# A minibinder against quinol monooxygenase

The target is a quinol monooxygenase from Hyphomicrobiales, or possibly one domain of it. The site is a largely hydrophobic stretch of β-strands, bordered by loops carrying prolines and charged residues.

Target: MREAPDIPCIRLAEIEIDPVHRDAYMAALSQEIETALRVEPGVLTLHAVPDRNDPARIVIFEMYANAEAYQAHLVTPHFQTYKAATAHMVRSLKLTELSPSR

Starting 89-residue binder: GAKMKLNVSYDGDGVIVELFLPDYGKVLRVRASAVSEDEIEIEPERYPEEDAEPTKKLSEEQLSYYAFFLNEMSKYKFRNYFEDLLKKR

Every structure and binding change here is a computational prediction, not an observation. Each round edits the reference, the best design so far, and its edits carry forward only where stated. Residues belong to the binder unless marked as the target's.

## The helix across the target's strands

Round 1 puts lysine in place of loop residue Asp13 and, on the helix, glutamate in place of Gln62, arginine in place of Phe68 and isoleucine in place of Asn71. Predicted affinity falls sharply, and no reliable complex emerges. Phe68 normally rests against target Ile10, Leu98, Ser99 and Pro100, a mostly nonpolar patch that probably suits arginine poorly.

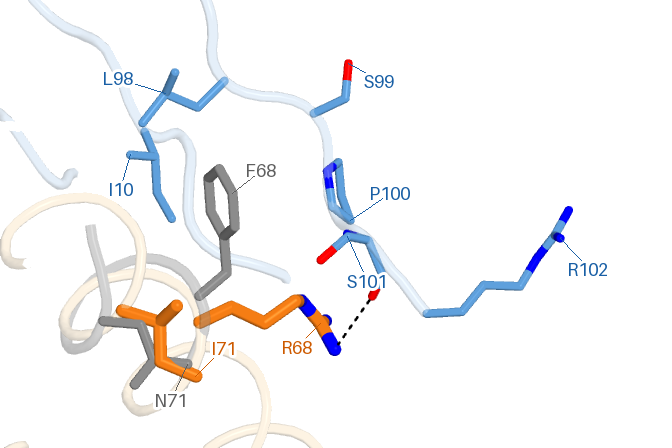
Arg68 and Ile71 near target Ile10 and Leu98 to Arg102, with old side chains gray, new ones orange and the target's blue. Throughout, dashed lines are the polar contacts of just the one model drawn; only those that persist from model to model count as bonds in the text.

Round 2 brings serine in place of Gly1, phenylalanine in place of Met73, glutamine in place of Asn80 and glutamate in place of Asp84. Predicted affinity rises, and this becomes the reference. On the helix, Phe73 keeps methionine's contact with target Phe61 and adds target His47, while Glu84 preserves the salt bridge to target Arg52. Aromatic packing may help, although no edit is tested alone.

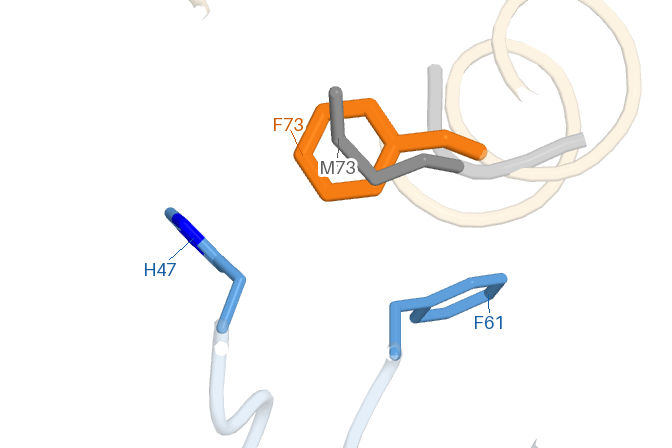
Phenylalanine in place of Met73, beside target His47 and Phe61.

With glycine in place of Phe69 and valine in place of Leu70, both mid-helix, round 3 is predicted to bind far worse. Its placement is uncertain. Glycine removes a ring that covers target Ile10, Thr45, Phe61 and Met63, but both new residues are also poorer helix formers, so the cause stays open.

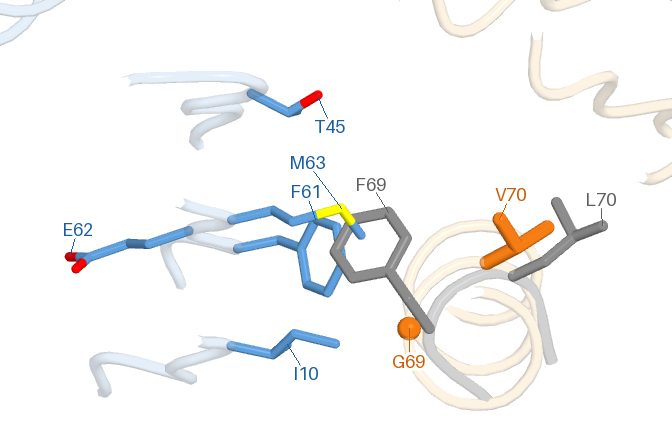
Gly69 and Val70 near target Ile10, Thr45, Phe61 and Met63.

Further along the helix, round 4 tries tyrosine in place of Glu72 and leucine in place of Tyr76. Predicted affinity falls steeply, without a convincing pose. Leucine may not fill Tyr76's space against target Val49, Val59 and Phe61, or the added ring may crowd the interface.

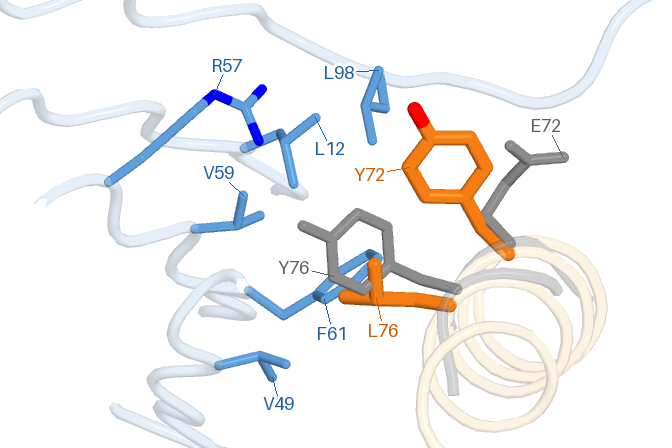
Tyr72 and Leu76 near target Val49, Val59 and Phe61.

Round 5, with methionine in place of Leu6 on the first strand and valine in place of Phe73, is predicted to bind much worse. Val73 still touches target Phe61 but loses target His47, suggesting it is too short. Position 6 makes only glancing contact either way.

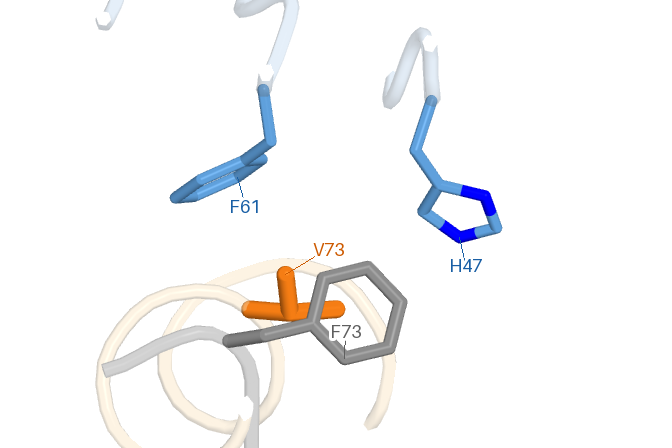
Valine in place of Phe73, beside target His47 and Phe61.

Round 6 sets glutamate in place of Ser64, leucine in place of Phe68, lysine in place of Phe73 and aspartate in place of Glu84. Predicted affinity falls a long way, and the binder cannot be placed reliably. Swapping a ring for a charge beside target Phe61 is one plausible cost.

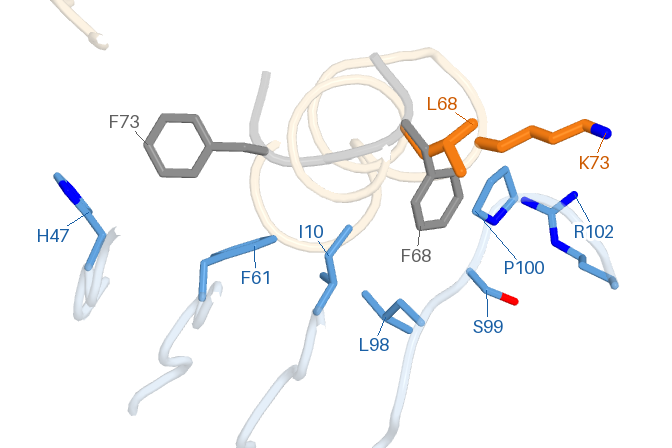
Lys73 and Leu68, overlaid on the reference pose, near target His47, Phe61 and Pro100.

In round 7, glycine in place of Phe69 comes with leucine in place of Lys77. Predicted affinity rises sharply, and both edits enter the reference. Leu77 gives the helix a hydrophobic contact with target Val49, and the binder shifts, letting Met4 hydrogen-bond through its backbone to target Leu44 and Thr45. Removing the ring may allow the helix to settle differently. Since round 3 also has Gly69, its value appears to depend on the accompanying edit.

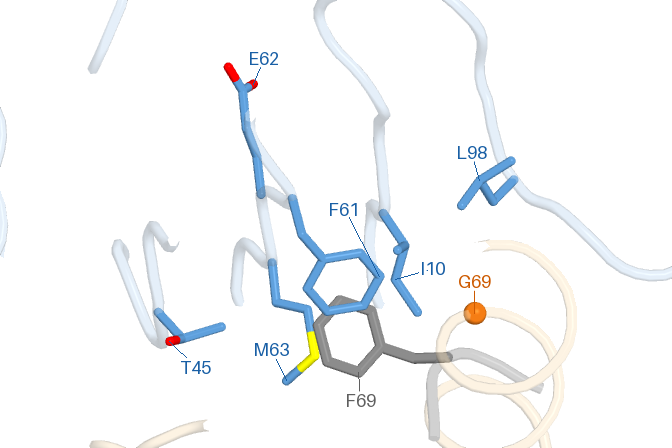
Glycine in place of Phe69, near target Ile10, Phe61 and Leu98.

## The helix face and the loop at target Asp51

Round 8 places asparagine in place of Met4, aspartate in place of Phe68, phenylalanine in place of Tyr76 and lysine in place of Gln80. The design is predicted to bind far worse. Lys80 forms a salt bridge with target Asp51, but Phe76 lacks the hydroxyl that bonds to target Glu14. Asp68 retains only target Pro100, and Asn4, in the N-terminal loop, loses the backbone hydrogen bonds.

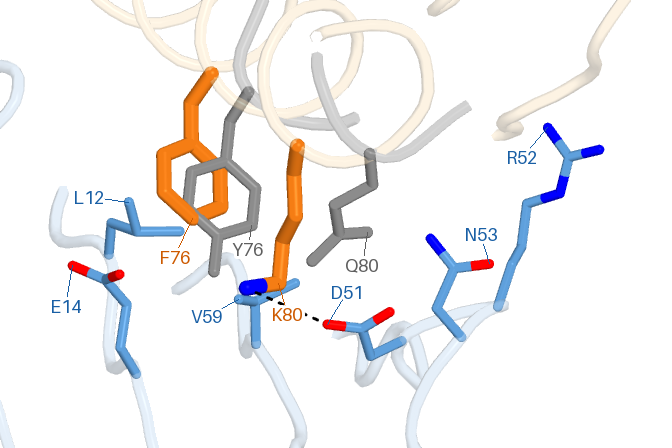
Phe76 and Lys80 with target Leu12, Glu14, Asp51 and Val59.

Alanine in place of loop residue Glu37 and methionine in place of Phe73 make round 9, where predicted affinity falls heavily. Position 37 has no lasting target contact, so suspicion rests on 73. The reference's ring now lies against target Leu12, Val59 and Phe61, whereas methionine meets target His47 and Phe61 in a shifted pose.

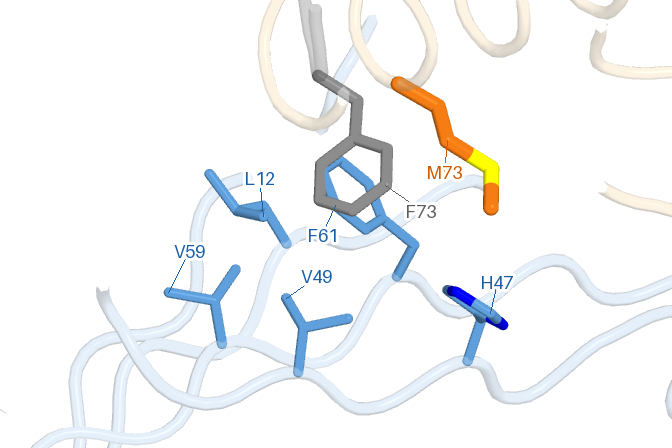
Methionine in place of Phe73, among target Leu12, His47, Val59 and Phe61.

Round 10 has arginine in place of Tyr66 and aspartate in place of Phe73, and is predicted to bind much worse. No dependable pose results. Tyr66 ordinarily covers target Pro8, Leu44 and Met63, so both helix edits probably push charge onto nonpolar surface.

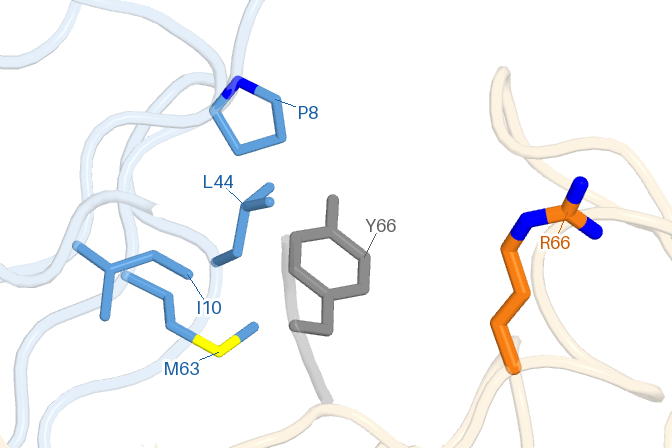
Arg66, overlaid on the reference pose, near target Pro8, Leu44 and Met63.

Round 11 uses asparagine in place of both Arg46, on the fourth strand, and Glu72, with methionine in place of Phe73 and aspartate in place of Gln80. Predicted affinity falls sharply. The binder moves, Met73 keeps only target Phe61, and Asp80 loses glutamine's hydrogen bonds to target Asp51 and Asn53, perhaps through charge repulsion.

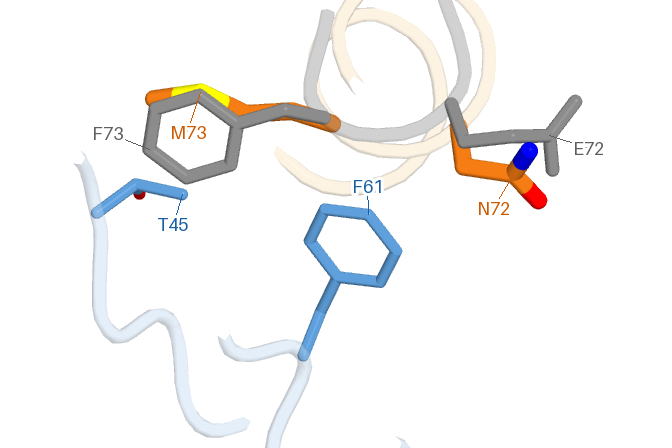
Met73 and Asn72 near target Thr45 and Phe61, with the old binder overlaid on the new pose.

Round 12 combines leucine in place of Phe68, glutamate in place of Asn71, asparagine in place of Gln80 and aspartate in place of Glu84. It is predicted to bind worse. Reach seems to matter: Asn80 only grazes target Asp51, Asp84 loses the bridge to target Arg52, and Leu68 misses target Leu98 and Ser99.

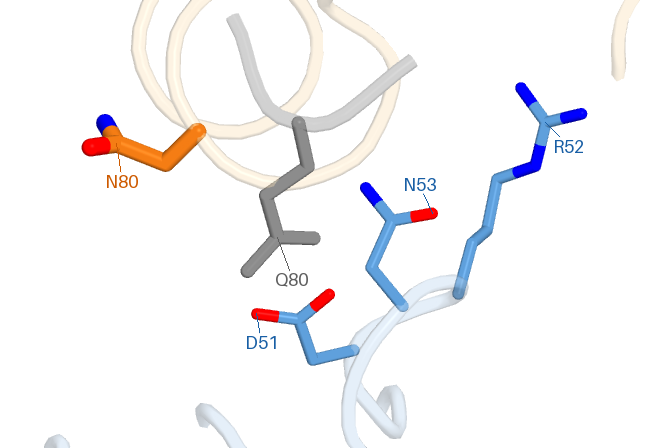
Asparagine in place of Gln80, beside target Asp51, Arg52 and Asn53.

With valine in place of Arg46, serine in place of Phe68, leucine in place of Phe73 and glutamate in place of Gln80, predicted affinity falls steeply in round 13. Both replacements for phenylalanine cover less of the target, and Glu80 brings a negative charge close to target Asp51, where glutamine can donate a hydrogen bond.

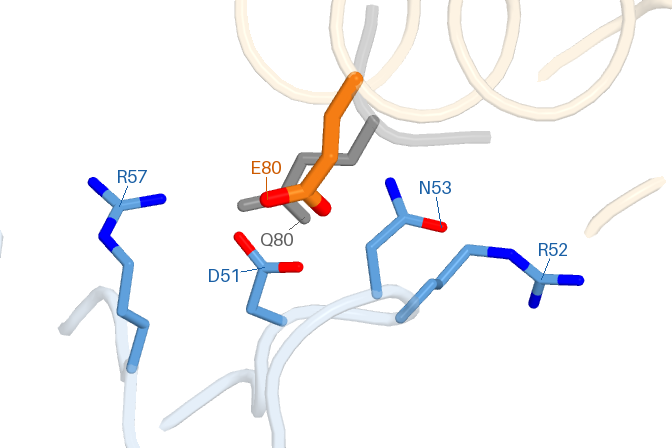
Glutamate in place of Gln80, near target Asp51, Arg52 and Asn53.

Round 14 introduces glutamate in place of Ala2, isoleucine in place of second-strand Phe20, leucine in place of Phe68 and glutamine in place of Phe73. This is predicted to bind far worse. With no trustworthy complex to inspect, losing both interface rings is only a likely explanation.

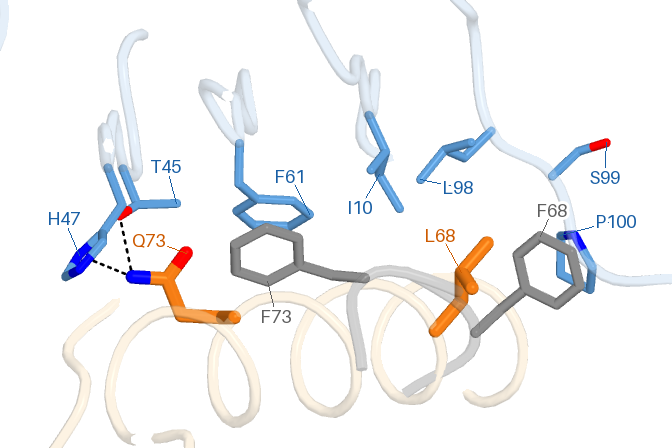
Leu68 and Gln73 near target His47, Phe61, Leu98 and Pro100.

## The edges of the interface

Round 15 puts leucine in place of loop residue Glu49 and glutamate in place of Ser64, early in the helix. Predicted affinity rises, making this the reference. Unlike serine, Glu64 lies against target Pro100, probably through its longer carbon chain, while Leu49 makes no lasting contact. Elsewhere, Leu6 gains a backbone hydrogen bond to target His47 as Met4 loses its own, so the credit is hard to assign.

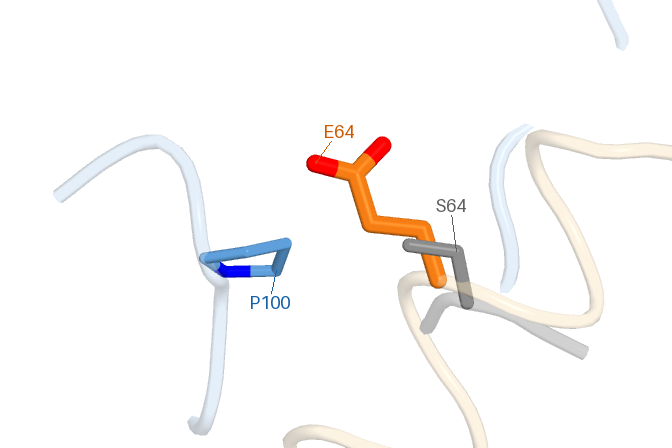
Glutamate in place of Ser64, beside target Pro100.

Round 16 takes isoleucine in place of Met4, glutamate in place of first-strand Tyr10, valine in place of Glu72 and histidine in place of Gln80. It is predicted to bind much worse. Glu10 gains a salt bridge to target Arg52, but His80 trades glutamine's hydrogen bonds for contact with target Val49, and Lys3 releases the backbone of target Glu40 and Val43. The losses seem to outweigh the new bridge.

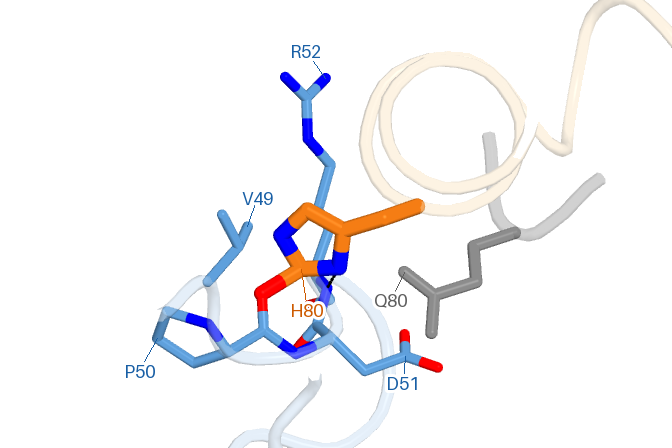
Histidine in place of Gln80, beside target Val49 to Arg52.

In round 17, with arginine in place of Lys3, tryptophan in place of Tyr10, phenylalanine in place of Tyr65 and aspartate in place of Glu84, predicted affinity falls. On the helix, Phe65 preserves tyrosine's packing. The likelier costs are Trp10 and Asp84 losing target Arg52, and Arg3 losing the hydrogen bond to target Glu40.

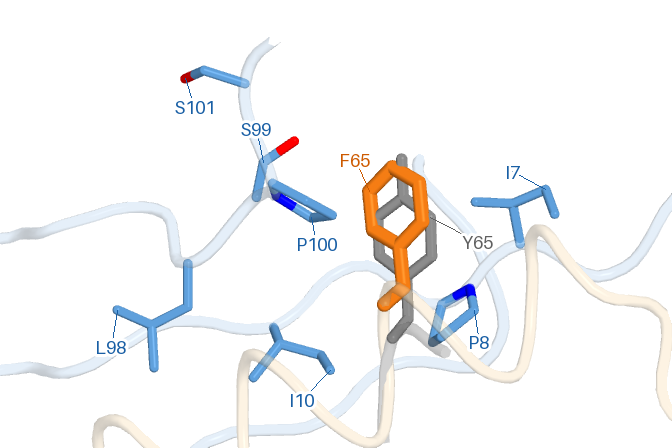
Phenylalanine in place of Tyr65, among target Ile7, Pro8, Ser99 and Pro100.

## The whole interface

The best design comes from round 15 and is predicted to bind far better than the start, in a confidently modelled complex. It carries Ser1, Leu49, Glu64, Gly69, Phe73, Leu77, Gln80 and Glu84.

Final sequence: SAKMKLNVSYDGDGVIVELFLPDYGKVLRVRASAVSEDEIEIEPERYPLEDAEPTKKLSEEQLEYYAFGLNEFSKYLFRQYFEELLKKR

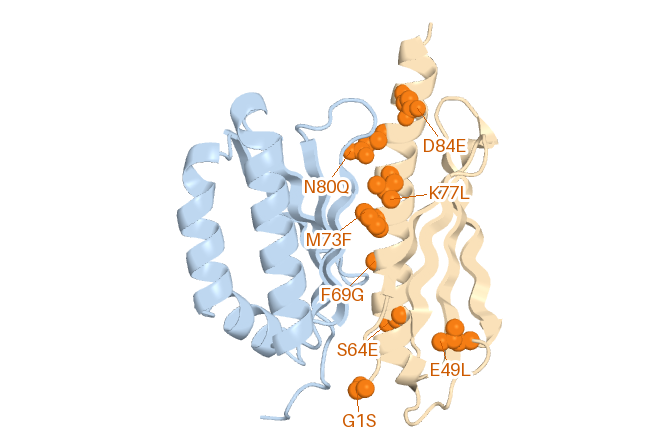
The final complex, with the target pale blue, the binder pale orange and side chains that differ from the start as orange spheres.

The predictions favor a helix with an aromatic face: Tyr65 and Tyr66 around target Pro8, Phe68 on target Leu98 to Pro100, Phe73 on target Leu12, Val59 and Phe61, and Tyr76 hydrogen-bonded to target Glu14. Bulk is not favored everywhere, since Gly69 does well when paired with Leu77 on target Val49.

At the edges they favor long polar side chains: Gln80 at target Asp51, Glu84 at target Arg52, Glu64 against target Pro100, and Lys3 at the backbone of target Glu40 and Val43. Because edits always come in groups, each preference is an inference. Overall, the predictions argue against charges on the aromatic face, non-aromatic replacements at 68 or 73, an acid at 80, and shorter side chains at 80 or 84.